The target is a DUF2508 domain-containing protein from Proteinivoraceae.

Target sequence: MLDKITNILIKIKNYFENEQPIISEQSKSIMELVEEAKREWLAAKEYFENVSDPDLIDYAIHSIKATEKRYNYLLKKVKQMNLEEIK

Starting nanobody, numbered sequentially rather than by an antibody scheme: QVQLVESGGGSVQAGGSLRLSCAASGQTSSIDAVGWFRQAPGKEREGVAALIIRFGFMYYADSVKGRFTVSLDNAKNTVYLQMNSLKPEDTALYYCAAARSFTSSGLKASNYDYWGQGTQVTVSA

Computed backbone of the complex, before any changes:
């Protein structure tokens, strides 16, 4: 008897958890993109400091520039979204 | 999940070469970074080489730069570590590791999610 009630409660819990709104995905996607872009920019800077093959130095420099621009773009979009939410 | 199996370890004389292999299986498409680590008896585990797959960024510890090369064969899901000009101080248990998310430092063990059991490399004077 008690085991049946426990199984029913587990099924109800799993049902509600699967039916919850996906608000965290919306926050996760933009803020996770910003954090990802920051990690990429830092990884590119660390790559430049670590690279020893002269044929790859130019690639490393351009990688820093490209990842920095993507990070700055995403930061600008987050700030724009936050200002629109306040309004 | 991802499973990693190292091979290619062994004994060589100083100045010799070895190539370590790390065969990956399971959900390998979710892996962003691969790395090689080593631990000598009585020492802390240290990062040796790493590859961030999407960008082709390769990182090496200062002690192995110019001697070791990390590479990936996607068709075989296999990561390699080519070790040249080996020294007695390279003697260690070598581990392959993989991460779902790359990090700004590919040589930090705490950033890796999956680990092999290790393969022994012994370099005699």
């Amino acid at each position: 008897m008690l085991d049946k009630i426990t199984n029913i409660l587990i099924k109800i819990k799993n049902y509600f958890e699967n039916e919850q709104p996906i608000i965290s995905e919306q926050s996760k996607s933009i803020m996770e993109l910003v954090e990802e872009a920051k990690r990429e920019w830092l990884a590119a800077k660390e790559y430049f400091e670590n690279v020893s093959d002269p044929d790859l130095i130019d690639y490393a420099i351009h990688s820093i520039k490209a990842t920095e621009k993507r990070y700055n773009y995403l930061l600008k979009k987050v700030k724009q979204m936050n200002l629109e939410e306040i309004k | 999940q991802v499973q990693l199996v190292e091979s290619g370890g062994g004994s060589v004389q100083a100045g010799g070469s070895l190539r370590l292999s790390c065969a990956a299986s399971g959900q390998t498409s979710s892996i962003d970074a691969v790395g090689w680590f080593r631990q000598a008896p009585g020492k802390e585990r240290e990062g040796v080489a790493a590859l961030i797959i999407r960008f082709g960024f390769m990182y090496y510890a200062d002690s192995v730069k110019g001697r070791f090369t990390v590479s990936l064969d996607n068709a075989k899901n296999t990561v390699y570590l080519q070790m040249n000009s080996l020294k007695p101080e390279d003697t260690a248990l070598y581990y392959c590791a993989a991460a779902r998310s790359f990090t700004s430092s590919g040589l930090k063990a705490s950033n890796y999610d999956y680990w092999g059991q290790g393969t022994q490399v012994t370099v005699s004077a």

Nothing here is measured in the laboratory: all structures and effects on binding are computational predictions.

Problem. What is the predicted effect on binding of changing the starting nanobody's tyrosine 59 to lysine and phenylalanine 102 to isoleucine?

Solution. Strongly negative. In the starting design, our reference, Tyr59 of the CDR2 loop lies against the target's Glu46, Tyr47 and Asn50 and hydrogen-bonds to the backbone of its Ala43. Phe102, in CDR3, covers target Arg39, Glu40 and Ala43. The mutant has no reliable bound pose. Losing both rings probably removes much of the contact with this helix, but their effects cannot be separated. The reference stays.

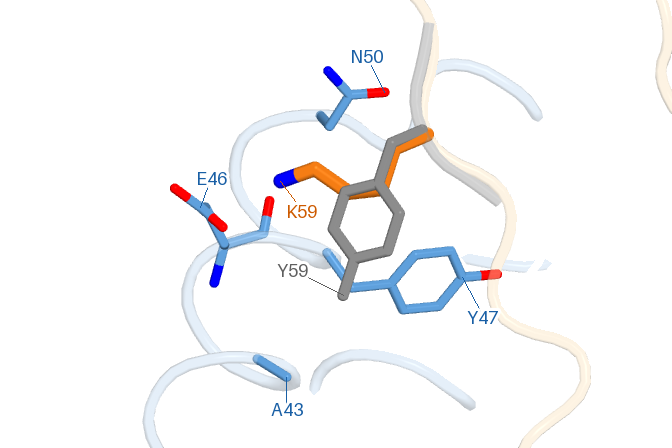
Tyrosine 59 to lysine, overlaid on the reference pose near target Ala43, Glu46, Tyr47 and Asn50, with the old side chain gray, the new one orange and target residues blue. The close-ups each come from a single predicted structure, whose polar contacts are dashed; the text follows the consensus of the predictions, so the two can differ.

Problem. Where does a mutant with tyrosine 59 to serine and serine 104 to arginine land relative to the reference in predicted binding?

Solution. Far below it, and both edits are dropped. Serine is too short to cover the surface under the binder's Tyr59, while arginine adds bulk and charge where CDR3's Ser104 rests against target Leu42. Either could be harmful, and no dependable pose emerges to show which.

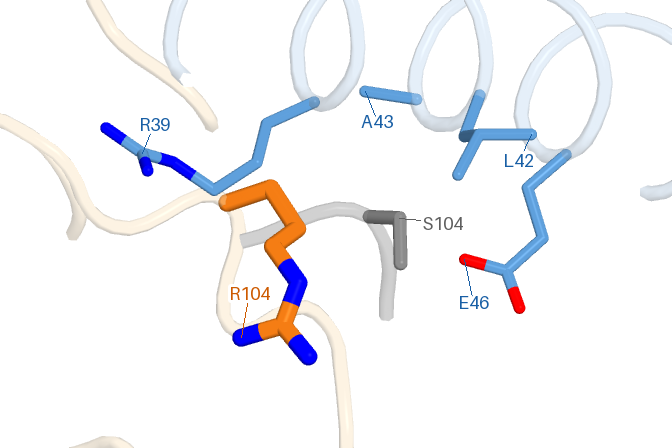
Serine 104 to arginine, overlaid on the reference pose near target Arg39, Leu42, Ala43 and Glu46.

Problem. Determine whether the tyrosine 59 to arginine mutant is expected to retain, exceed or fall short of the reference's binding.

Solution. It falls far short and is set aside. Arginine could in principle pair with target Glu46, yet this edit alone leaves the binder without a convincing placement. A flexible, charged side chain seems a poor substitute for a ring beside target Tyr47.

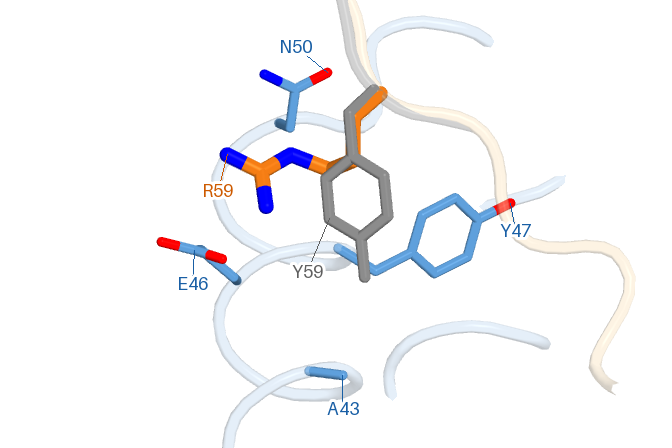
Tyrosine 59 to arginine, overlaid on the reference pose near target Ala43, Glu46, Tyr47 and Asn50.

Problem. How does changing tyrosine 59 to asparagine affect predicted binding?

Solution. Very negatively, so the reference stands. Asparagine can form hydrogen bonds, but it lacks tyrosine's reach and broad face, and again the pose is uncertain. Polarity alone appears insufficient here.

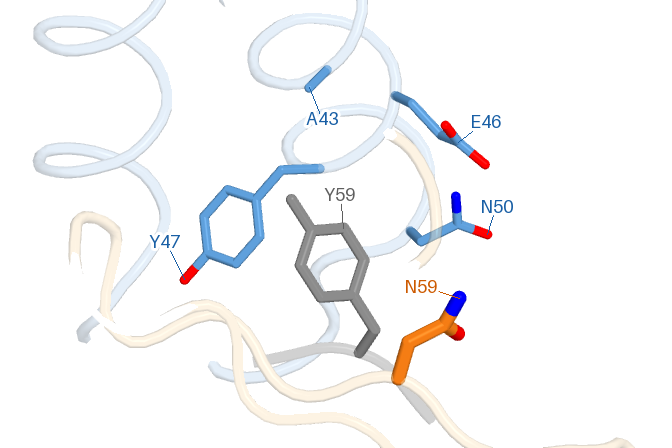
Tyrosine 59 to asparagine, with target Ala43, Glu46, Tyr47 and Asn50.

Problem. Against the reference, where do predictions place a mutant with phenylalanine 57 to tryptophan and tyrosine 59 to phenylalanine?

Solution. Above it. Like the phenylalanine before it, Trp57 in CDR2 nestles among the target's Ala43, Ala44, Tyr47, Tyr59 and Ser63, where the small alanines leave room for a ring. It also adds a hydrogen bond to the target's Tyr59. The binder's Phe59 loses the bond to target Ala43 but still lies against Glu46, Tyr47 and Asn50. Tryptophan's larger ring and new bond plausibly explain the gain, though the edits arrive together. This mutant becomes the reference.

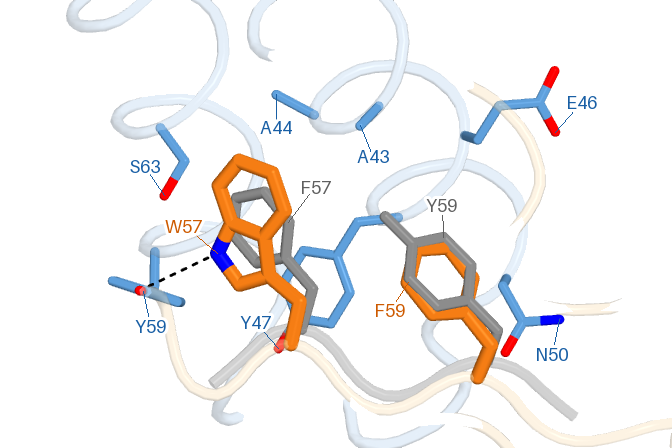
Phenylalanine 57 to tryptophan and tyrosine 59 to phenylalanine, with target Ala43, Ala44, Glu46, Tyr47, Asn50, Tyr59 and Ser63.

Problem. Does changing threonine 103 to leucine retain, exceed or fall short of the reference's predicted binding?

Solution. It roughly retains it. Thr103, in CDR3, only grazes target Arg39 and Ala43. Leucine brushes Arg39 alone, and the neighbouring Ser104 loses its contact with target Leu42. The extra hydrophobic bulk apparently finds little to bury itself against, and the edit is not kept.

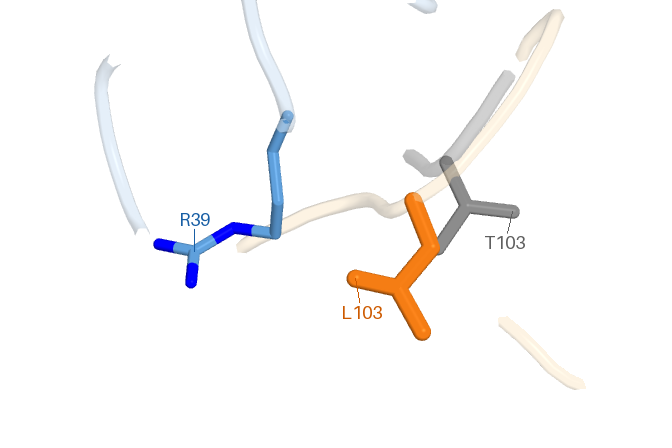
Threonine 103 to leucine, with target Arg39.

Problem. What is the computed effect on binding of phenylalanine 59 to serine together with serine 104 to asparagine?

Solution. Strongly negative, with no trustworthy pose, and neither edit is kept. The binder gives up its ring over target Glu46, Tyr47 and Asn50 and enlarges the residue beside target Leu42. The earlier single edits at 59 make the missing ring the likelier cause, but Asn104 is not tested alone.

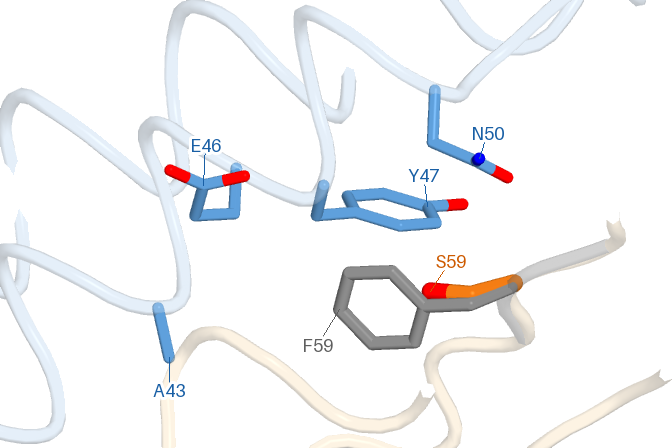
Phenylalanine 59 to serine, overlaid on the reference pose near target Ala43, Glu46, Tyr47 and Asn50.

Problem. Where does a mutant with phenylalanine 59 to arginine and threonine 103 to proline land relative to the reference in predicted binding?

Solution. Far below it, with no settled placement on the target. Arginine at 59 was enough to unsettle the starting design, probably through loss of the ring, so this result says little about proline at the lightly touching position 103. The reference is unchanged.

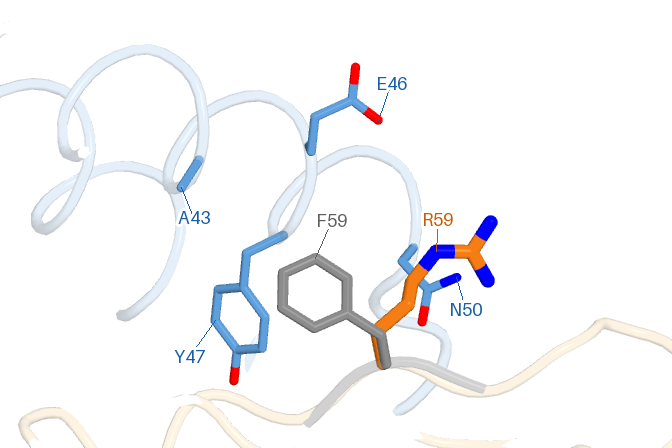
Phenylalanine 59 to arginine, overlaid on the reference pose near target Ala43, Glu46, Tyr47 and Asn50.

Problem. Determine whether a mutant with arginine 54 to lysine and threonine 103 to asparagine is predicted to retain, exceed or fall short of the reference's binding.

Solution. It exceeds it. Lys54, in CDR2, preserves arginine's salt bridge with target Glu40, although it also sits near the like-charged target Arg70. Asn103 skims target Arg39 and no longer reaches Ala43. These contacts do not explain the gain, and neither edit can be credited alone. Both enter the new reference.

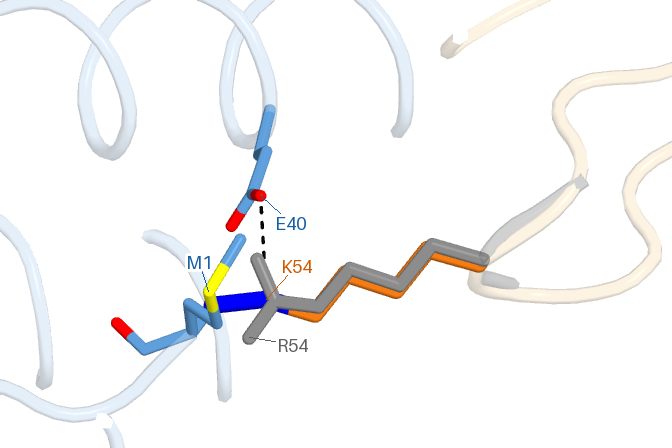
Arginine 54 to lysine, with the earlier binder overlaid on the new pose, near target Met1 and Glu40.

Problem. What does changing asparagine 103 to proline do to predicted binding?

Solution. The effect is positive. Proline itself makes only glancing contact with target Arg39 and Ala43, but its neighbours Phe102 and Ser104 now both press against Arg39. Proline restricts the backbone, so it may hold CDR3 in a shape that fits the helix. The gain comes even though CDR1's Asp32 approaches the like-charged target Glu36. This mutant is now the reference.

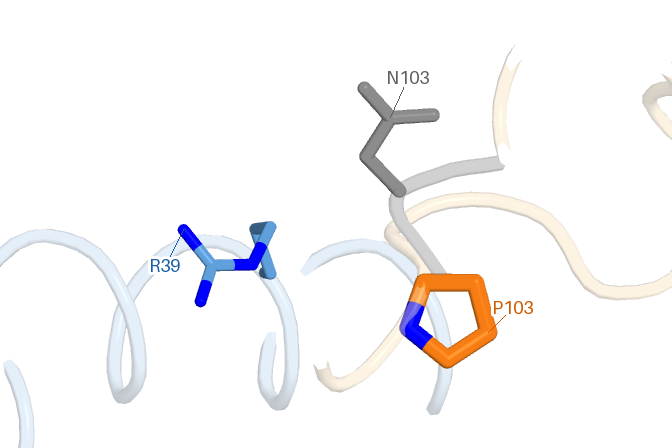
Asparagine 103 to proline, with target Arg39.

Problem. Where does the phenylalanine 59 to tyrosine mutant stand against the reference in modelled binding?

Solution. On par. The restored hydroxyl bonds to the backbone of target Ala43 again, and the ring keeps its contacts with Glu46, Tyr47 and Asn50. The ring therefore seems to matter much more than the hydroxyl, which also suggests that Trp57 drove the gain in the earlier pair of edits. Phe59 stays.

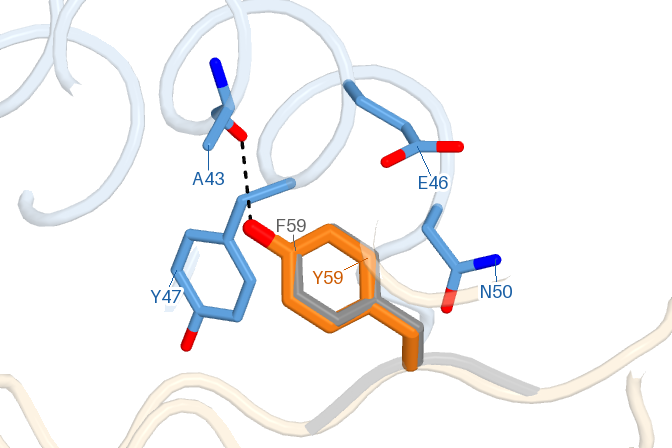
Phenylalanine 59 to tyrosine, with target Ala43, Glu46, Tyr47 and Asn50.

Problem. Is the serine 101 to lysine mutant expected to retain, exceed or fall short of the reference's binding?

Solution. It roughly retains it. Ser101, in CDR3, scarcely reaches target Arg39, whereas the longer lysine lies against it. The extra contact may be offset by bringing positive charges together. The reference keeps serine.

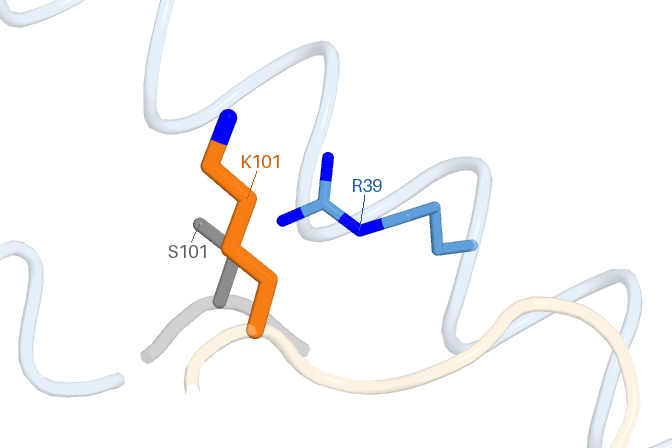
Serine 101 to lysine, with target Arg39.

Problem. What is the predicted effect on binding of glycine 106 to tyrosine?

Solution. Strongly negative. Gly106, in CDR3, hydrogen-bonds through its backbone to target Glu46. Tyrosine trades that bond for contact with target Ala43 and Glu46, and the binder shifts. Its Phe102 leaves Ala43, its Ser104 leaves Arg39, and its framework Lys65 no longer rests on target Asn50. The loop probably has too little room for a ring here, and the edit is discarded.

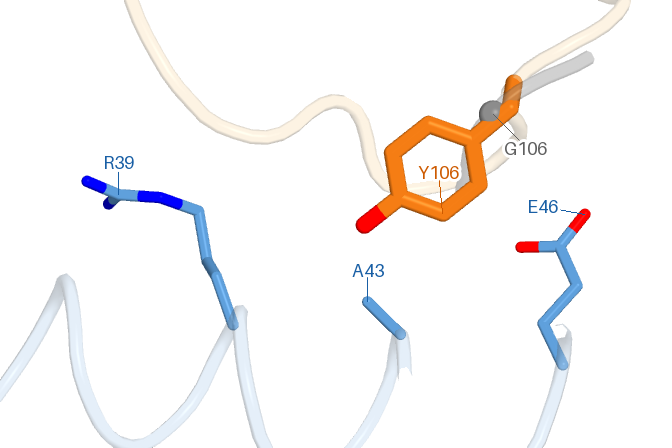
Glycine 106 to tyrosine, with target Arg39, Ala43 and Glu46.

Problem. Relative to the reference, where does predicted binding land with serine 101 to arginine and phenylalanine 102 to tryptophan?

Solution. Below it. Arg101 gains a salt bridge with target Glu35 but lies against the like-charged Arg39. Trp102 still covers target Glu40 and Ala43, yet loses phenylalanine's contact and backbone hydrogen bond with Arg39. The binder's Ser104 also parts from target Arg39 and Leu42 and loses its backbone bond to Ala43. Since lysine is tolerated at 101, the bulkier tryptophan may be what disturbs the loop, but the pair does not prove it. Neither edit is kept.

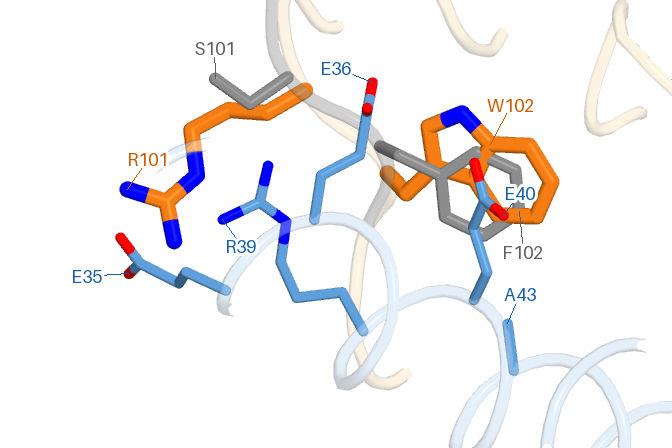
Serine 101 to arginine and phenylalanine 102 to tryptophan, with target Glu35, Glu36, Arg39, Glu40 and Ala43.

Problem. Determine whether a mutant with serine 105 to asparagine and glycine 106 to tryptophan retains, exceeds or falls short of the reference's computed binding.

Solution. It falls short. In the reference, both CDR3 residues hydrogen-bond to target Glu46. Asn105 makes no lasting contact, Trp106 merely brushes target Glu46 and Asn50, and Ser104 loses its backbone bond to target Ala43. Small residues seem to let this stretch approach the helix closely, although the two edits cannot be judged separately. The reference stands.

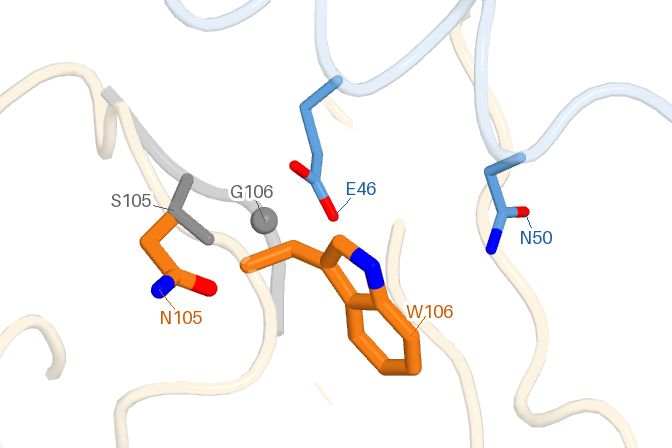
Serine 105 to asparagine and glycine 106 to tryptophan, with target Glu46 and Asn50.

Problem. How does glycine 56 to serine affect predicted binding?

Solution. The effect is about neutral. Although this CDR2 position sits between the binder's Phe55 and Trp57, neither glycine nor serine there makes consistent contact with the target. Glycine is retained.

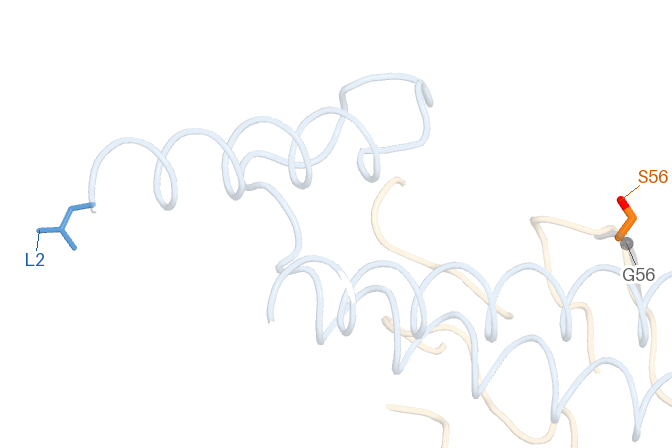
Glycine 56 to serine, with target Leu2.

The best design is the reference as it now stands, carrying arginine 54 to lysine, phenylalanine 57 to tryptophan, tyrosine 59 to phenylalanine and threonine 103 to proline. It is predicted to bind far better than the starting nanobody, and its interface is modelled with confidence.

Final sequence: QVQLVESGGGSVQAGGSLRLSCAASGQTSSIDAVGWFRQAPGKEREGVAALIIKFGWMFYADSVKGRFTVSLDNAKNTVYLQMNSLKPEDTALYYCAAARSFPSSGLKASNYDYWGQGTQVTVSA

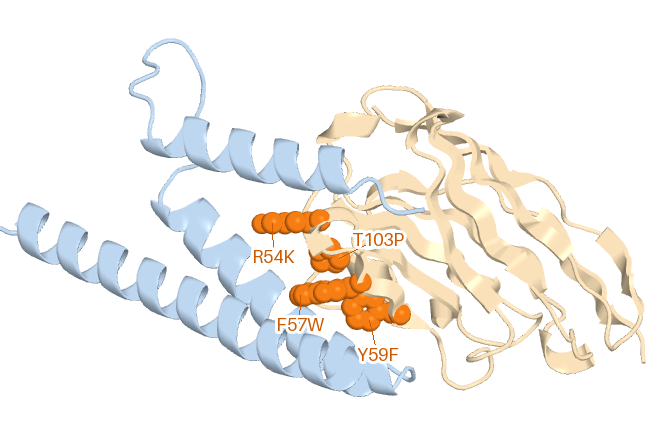
The final complex, with the target pale blue, the binder pale orange and the side chains that differ from the start as orange spheres.

For this target, the predictions favor aromatic rings laid along the helix from Arg39 to Asn50. Binder position 59 calls for phenylalanine or tyrosine against target Glu46, Tyr47 and Asn50; every mutant with lysine, arginine, serine or asparagine there loses a reliable pose. Tryptophan suits binder position 57, over target Ala43 and Ala44 and bonded to the target's Tyr59. At target Glu40, the best design keeps the ring of its Phe55 and a positive charge at 54, while its framework Tyr60 and Lys65 hydrogen-bond to target Asn50.

In CDR3, the predictions favor keeping phenylalanine at 102, placing proline at 103, and leaving Ser104, Ser105 and Gly106 small, so that the loop can bond to target Ala43 and Glu46. Above all, they argue against removing the ring at 59 or adding one at 106. A new contact alone, as with tyrosine at 59 or lysine at 101, need not improve predicted binding, and one gained by displacing the loop can cost more than it brings.